The target is a DNA-binding protein containing an H-NS-like C-terminal domain, with the sequence: MKPDISELSVEDLKRLQAEAEALIASKKDQAIEDAYNQIIAIADAIGFSVEELLEVGEQKRKKTTRKAVEPRYRNKSNAEETWTGRGKQPRWLVAELEKGAKLEDFLI

The starting design is an 85-residue minibinder: SEEEEARELIRKIIQLLYELLIILREEQKSLREQIEQLEKFPVKSGERREKKEAHKEALKAKLEENQEMIEAVTEVIKELIKMLQ

Predicted structure:
């Protein structure tokens, strides 16, 4: 836009200021939309939705601050041998069960 | 006072236009990078190639508009500065 500025009134200048402000706002909004579309394109390329990508990223970020899962079972013979109840049974527990003990015998 | 008001407006407009130039040059850099990435990794033939070429041409059109706007804004700044002298 190249206005004839040789005889600009205050009203012309206020209009020019408003046009500049509107264009700046429009370009900032466009930049945000373009960034969002690029994120969507990246998510699509790796087979994720944007929501799935954000969830995975949040889970990985929280990994450094996640509290340890509290154990549910403890070996009566060795208080340092515990198990959360999740995943594979530890060797101490398998050995105790083979000796005839029951899982509920170790509940904390 | 009307002359003083006009001069104050001109100074504010110059500041806004410099801010706009920063935004436009950031846009220019982004558009050039996007075009470079599309040219660096060509796709095989077919419908995907057609869509990629259309996207590249749209980016080039946006880059041309961006350059025209940078030039126009620069010229307006020069003229406004002359009005203050």
């Amino acid at each position: 836009m190249k206005p004839d500025i040789s005889e600009l009134s205050v009203e012309d200048l206020k209009r020019l200021q408003a046009e500049a402000e509107a264009l700046i706002a429009s370009k900032k909004d466009q930049a945000i939309e373009d960034a969002y579309n690029q994120i969507i394109a990246i998510a699509d390329a790796i087979g994720f939705s944007v929501e799935e990508l954000l969830e995975v990223g949040e889970q990985k970020r929280k990994k450094t601050t996640r509290k340890a899962v509290e154990p549910r079972y403890r070996n009566k013979s060795n208080a340092e041998e515990t198990w959360t109840g999740r995943g594979k049974q530890p060797r101490w527990l398998v050995a105790e069960l083979e000796k005839g003990a029951k899982l509920e015998d170790f509940l904390i | 006072s009307e002359e003083e008001e006009a001069r104050e407006l001109i100074r504010k407009i110059i500041q806004l236009l410099y801010e706009l130039l920063i935004i436009l040059r950031e846009e220019q850099k982004s558009l050039r990078e996007q075009i470079e990435q599309l040219e660096k990794f060509p796709v095989k033939s077919g419908e995907r190639r057609e869509k990629k070429e259309a996207h590249k041409e749209a980016l080039k059109a946006k880059l041309e508009e961006n350059q025209e706007m940078i030039e126009a804004v620069t010229e307006v700044i020069k003229e406004l500065i002359k009005m203050l002298q």

The site follows the target's helical N-terminal region, where nonpolar Val10, Leu13, Leu16, Ala20, Leu23 and Ile24 form a stripe flanked by lysines. The binder's first helix covers it with Leu9, Ile10, Ile13, Leu16, Leu20 and Ile23, while its Glu5, Glu19 and Glu27 pair with the target's Lys14, Lys28 and Lys27, respectively. The second helix reaches the target's loop around Ile5. All structures and outcomes here are computed predictions, not measurements.

## Trial 1: E79Q and M83Q

With E79Q and M83Q, the predicted interface is better than that of the starting design. Both original side chains rest against the target's Ile5. Both glutamines hydrogen-bond to its backbone, and Gln79 also bonds to that of the target's Pro3. Amides plausibly suit this loop because it leaves backbone groups available as partners. The pair is carried forward.

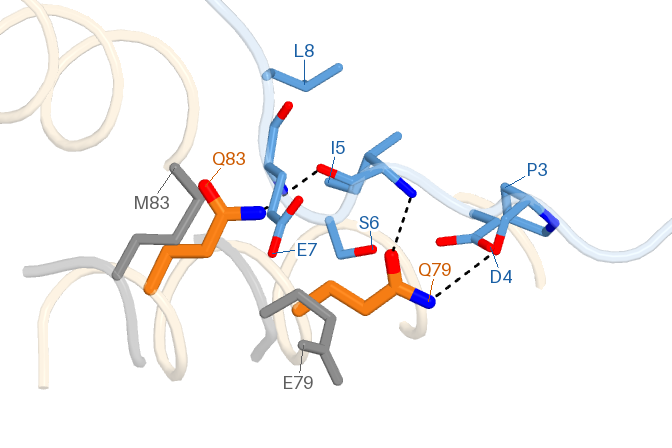
E79Q and M83Q beside the target's Pro3 to Leu8, with old side chains gray, new ones orange and target residues blue. Here and below, any dashes link polar atoms that lie close in one sampled model; the text goes by what most predictions agree on, which may be fewer bonds.

## Trial 2: A6L and E27H

Introduced together, A6L and E27H severely compromise predicted affinity. The binder's Ala6 only grazes the target's Val10 and Leu13, while its Glu27 forms a salt bridge. Histidine gives up that negative charge and leucine adds bulk, but no reliable bound structure emerges to show which matters. Neither is kept.

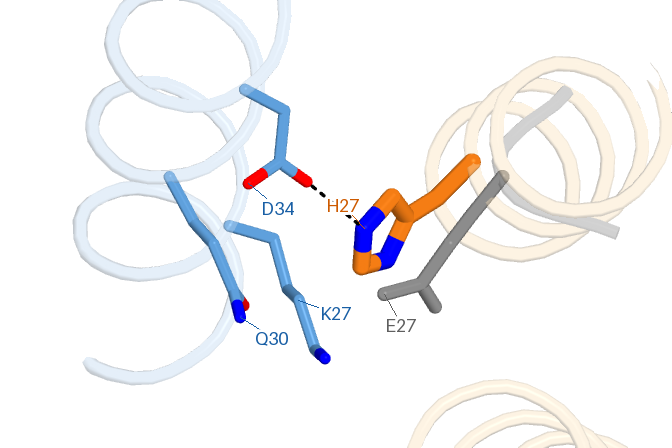
E27H with the target's Lys27, Gln30 and Asp34.

## Trial 3: E5W and L16E

E5W with L16E is predicted to underperform the best design so far. Tryptophan still touches the target's Val10 and Lys14 but cannot form the salt bridge. Glutamate gives up leucine's packing against the target's Ala20 and Ile24 and, despite bonding to Gln17, sits near the negative Glu21. Lost attraction and new repulsion may both contribute, and the pair is dropped.

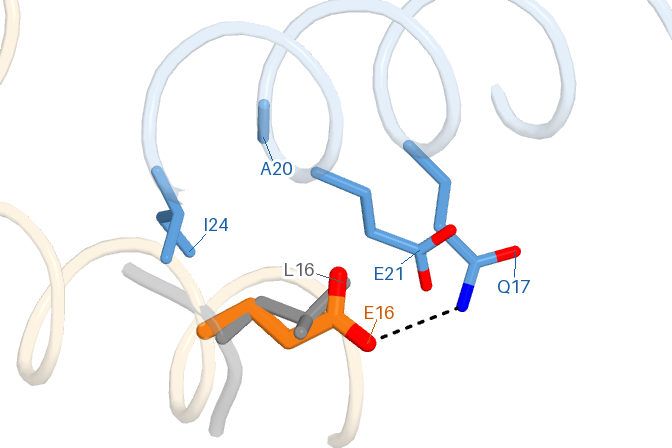
L16E among the target's Gln17, Ala20, Glu21 and Ile24.

## Trial 4: I13D and E27W

With I13D and E27W, the target is expected to find the binder a much looser partner. Aspartate loses isoleucine's contact with the target's Leu13 and brings charge into the nonpolar stripe, where shedding water is probably costly. Tryptophan spreads from the target's Lys27 to Asp34 but sacrifices the salt bridge. Both edits are discarded.

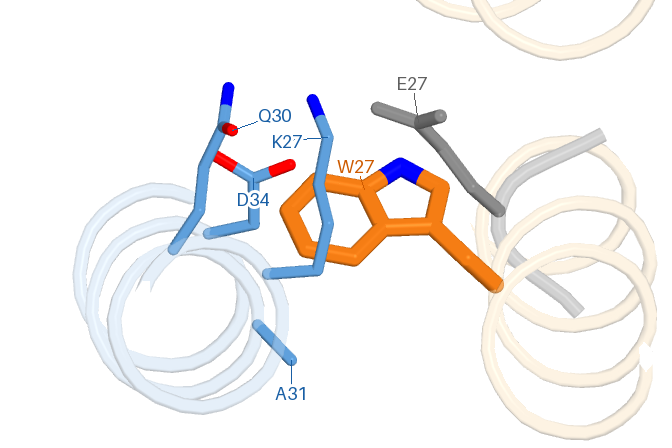
E27W beside the target's Lys27, Gln30, Ala31 and Asp34.

## Trial 5: L20V and E75I

The computed verdict on L20V and E75I is greatly reduced binding. Beforehand, the binder's Leu20 lies against the target's Leu23 and Ile24, and its Glu75 against the target's Pro3. Valine may be too short to fill leucine's place, although the edited complex is too uncertain to confirm this. Neither edit stays.

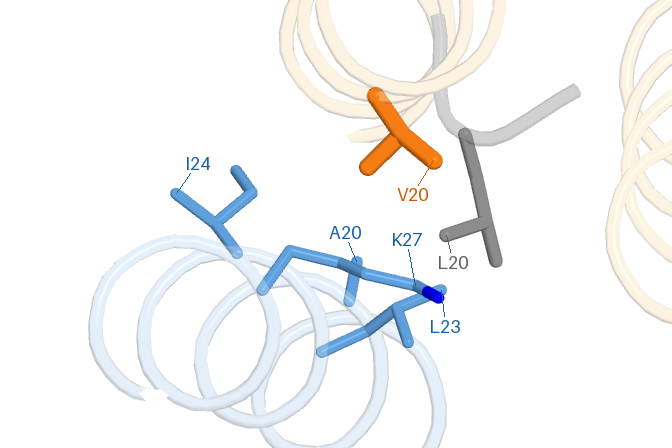
L20V with the target's Ala20, Leu23, Ile24 and Lys27.

## Trial 6: L16H and S30D

The modelled interface with L16H and S30D is far worse than that of the best design so far. Polar histidine replaces a leucine on the stripe, while aspartate replaces a serine that only brushes the target's Gln38. Losing the leucine seems the likelier cause, but the binder cannot be placed with confidence. The pair is rejected.

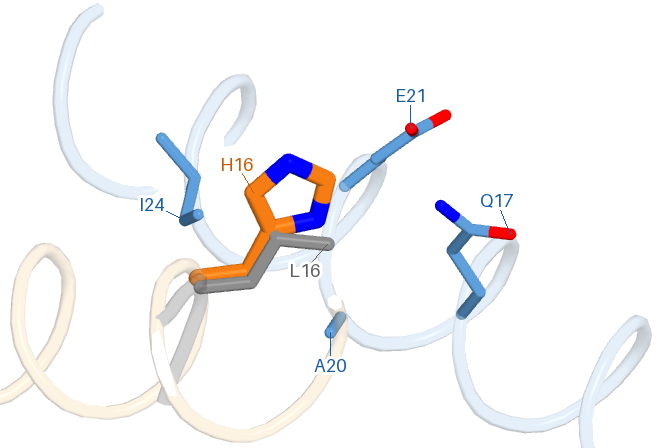
L16H with the target's Gln17, Ala20, Glu21 and Ile24.

## Trial 7: L16K and Q83W

L16K and Q83W lower predicted affinity and are not retained. Lysine touches the target's Glu21 but leaves Ala20 and Ile24, while tryptophan finds no lasting contact, and both bonds to the target's Ile5 backbone disappear. Acidic, basic and histidine replacements of the binder's Leu16 have all accompanied setbacks, suggesting that this position needs nonpolar packing.

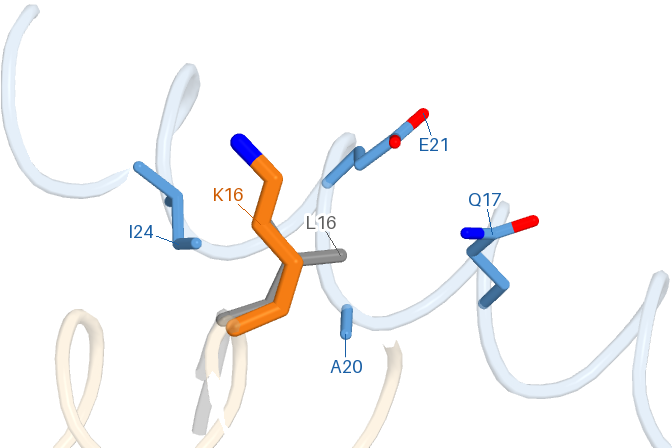
L16K among the target's Gln17, Ala20, Glu21 and Ile24.

## Trial 8: M69I and Q83M

In the predictions, M69I with Q83M falls far behind the best design so far. The shorter, branched isoleucine no longer reaches the target's Leu23 and Lys27. Methionine at 83 touches the target's Ile5 and Ser6, but both bonds to the Ile5 backbone are lost. Either change could be responsible, and neither is kept.

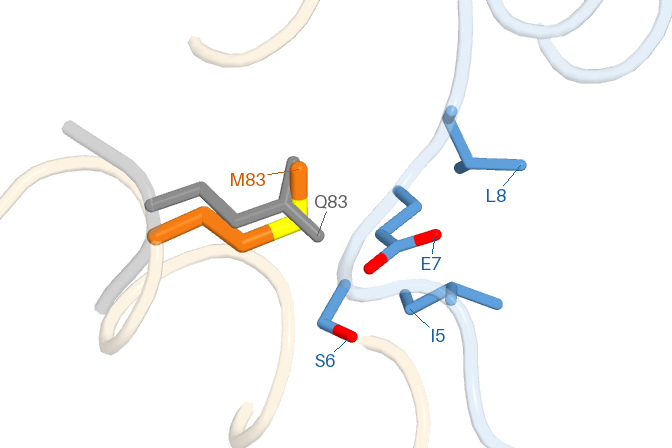
Q83M beside the target's Ile5 to Leu8.

## Trial 9: Q34Y and F41L

Q34Y and F41L are expected to make the binder a tighter partner. Tyrosine preserves contact with the target's Gln38 and adds Ile42. In the binder's loop, leucine settles against the target's Ile42 and Ile46, whereas phenylalanine had no stable contact. The binder's Lys62 also gains a salt bridge to the target's Asp34. Covering a second nonpolar patch probably helps, and both edits are carried forward.

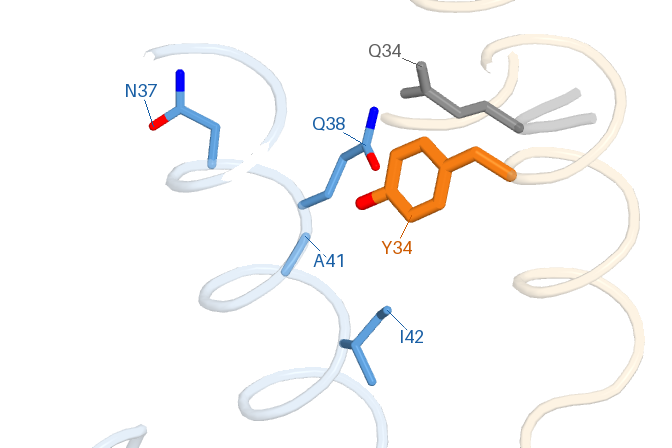
Q34Y with the target's Asn37, Gln38, Ala41 and Ile42.

## Trial 10: E27N and Q83M

For E27N and Q83M, the prediction is much weaker binding. Neutral asparagine scarcely reaches the target's Lys27, and methionine again exchanges a bond to the target's Ile5 backbone for simple packing. Removing two polar anchors plausibly explains the decline, and both edits are dropped.

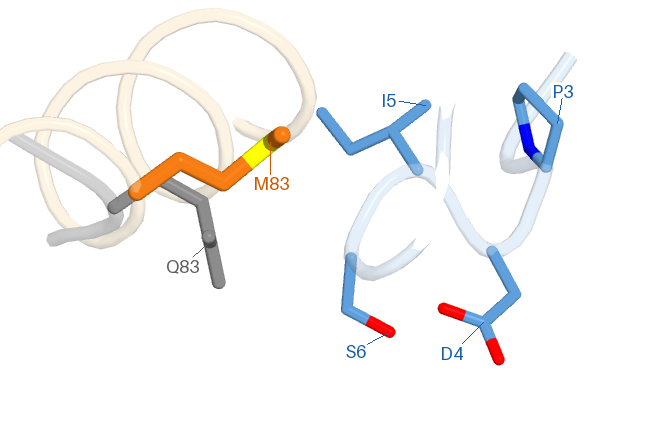
Q83M beside the target's Pro3 to Ser6.

## Trial 11: E27K and K51L

E27K and K51L give a far poorer computed interface than the best design so far, and are discarded. They remove the charges that paired with the target's Lys27 and Asp44. The new lysine might attract the target's Asp34 but could also repel its Lys27; without a dependable bound structure, this remains conjecture.

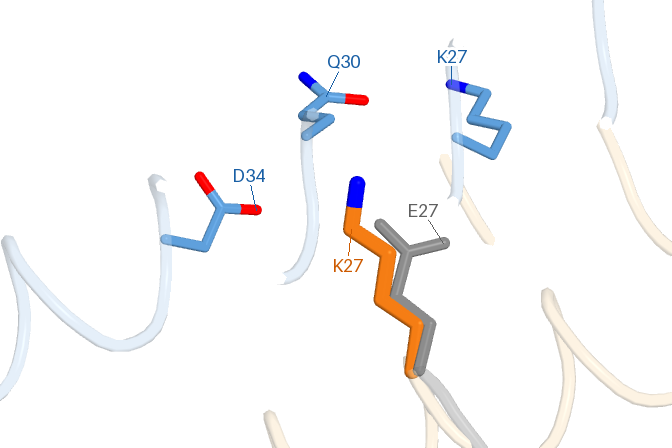
E27K with the target's Lys27, Gln30 and Asp34.

## Trial 12: L9Q and L20V

Built into the binder, L9Q and L20V sharply reduce modelled affinity. Glutamine retains contact with the target's Leu13 but loses Lys14, and valine meets the target's Ala20 in place of Leu23. The salt bridges from the binder's Glu5 and Glu19 also vanish, suggesting that altered packing unsettles the interface's edges. Both leucines stay.

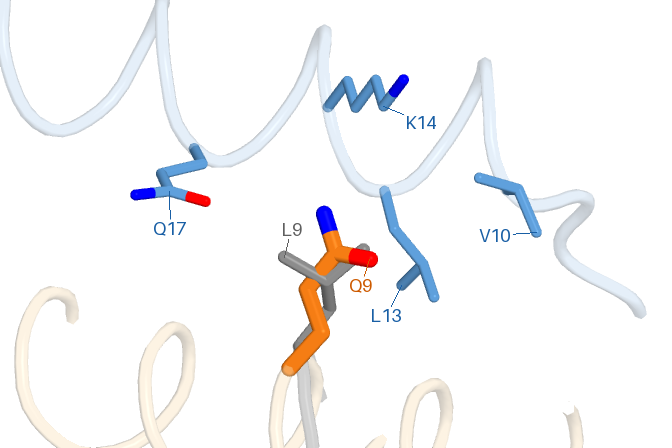
L9Q among the target's Val10, Leu13, Lys14 and Gln17.

## Trial 13: A6M and M69Y

A6M with M69Y is predicted to trail the best design so far. Methionine contacts the target's Val10 and Leu13 more fully than alanine, but the binder's Glu5 and Leu9 lose hold of the target's Lys14. Tyrosine shifts position 69 from the target's Lys27 to Leu23. Added bulk may displace useful neighbours, and the pair is set aside.

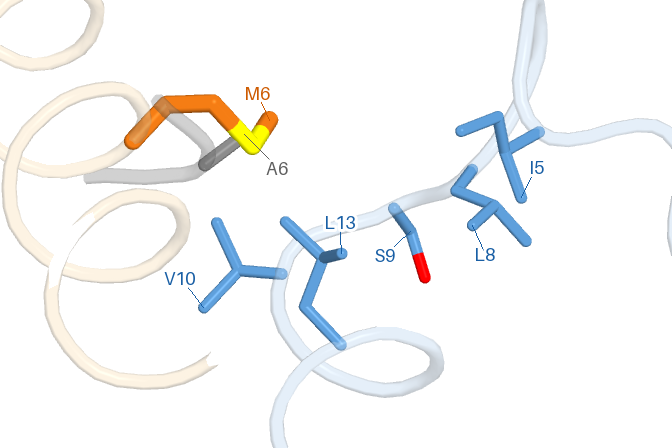
A6M near the target's Ile5, Leu8, Val10 and Leu13.

## Trial 14: H55L and Q79V

With H55L and Q79V, the binder is modelled as a much looser partner. Leucine, like histidine, only skims the target's Ala41. Valine touches the target's Ile5, replacing a glutamine that in this design merely grazes Pro3. Elsewhere, the binder's Pro42 and Lys62 lose the target's Ile46 and Asp34. The local contacts do not explain so large a decline. Neither edit is kept.

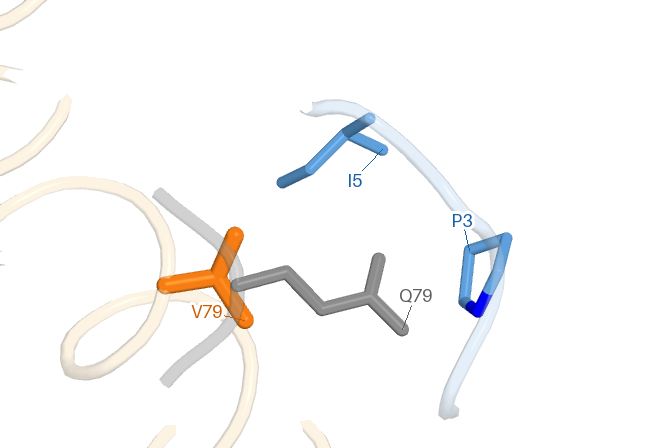
Q79V beside the target's Pro3 and Ile5.

## Trial 15: K12E and Q79E

The computed verdict on K12E and Q79E is essentially unchanged binding. Both replace marginal contacts: the binder's Glu12 hydrogen-bonds to the target's Gln17, and Glu79 rests on the target's Ile5. The binder's loop meanwhile loses the target's Ile46, perhaps offsetting these gains. The edits are not adopted.

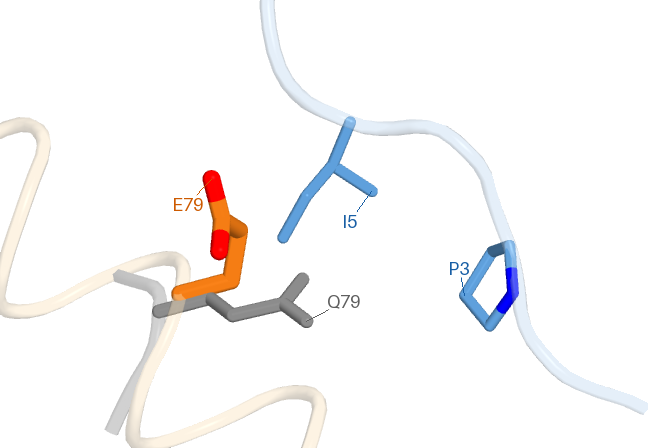
Q79E beside the target's Pro3 and Ile5.

## Trial 16: L31Y and H55Y

With L31Y and H55Y, the predicted interface improves on the best design so far. Both positions previously made little or no contact. Tyr31 now packs against and hydrogen-bonds to the target's Asp34, and Tyr55 does likewise with the target's Asp44 while covering Ala41. Tyrosine probably suits these sites because its ring spans the gap and presents a hydroxyl to a carboxylate. Both edits are kept.

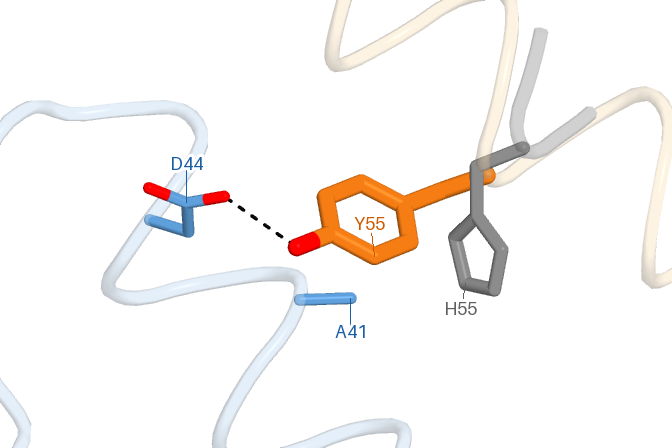
H55Y with the target's Ala41 and Asp44.

## What the target wants

The best design overall combines L31Y, Q34Y, F41L, H55Y, E79Q and M83Q. Its interface is confidently modelled, and it is predicted to bind far better than the start.

Its sequence is: SEEEEARELIRKIIQLLYELLIILREEQKSYREYIEQLEKLPVKSGERREKKEAYKEALKAKLEENQEMIEAVTEVIKQLIKQLQ

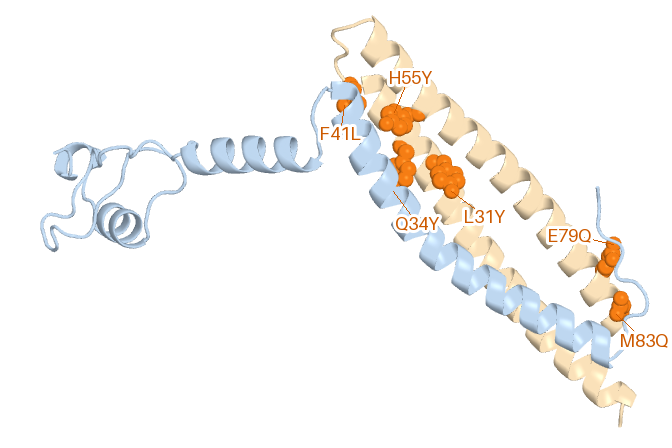
The final complex, with the target pale blue, the binder pale orange and side chains that differ from the start as orange spheres.

Because edits came in pairs, individual preferences are inferences. The predictions favor aliphatic side chains at binder positions 9, 13, 16 and 20, bordered by glutamates at 5 and 27 for the target's lysines and a flexible methionine at 69. At the target's N-terminal loop they favor a backbone-bonding glutamine at binder position 83, with a less clear preference for glutamine over glutamate at 79. At the other end, they favor the binder's Tyr34 and Leu41 near the target's Gln38, Ile42 and Ile46, and its Tyr31, Tyr55, Lys51 and Lys62 facing the target's aspartates.

They disfavor polar or shortened side chains on the nonpolar stripe, loss of the negative charge at binder position 27, extra bulk at 6, and nonpolar replacements at 79 or 83.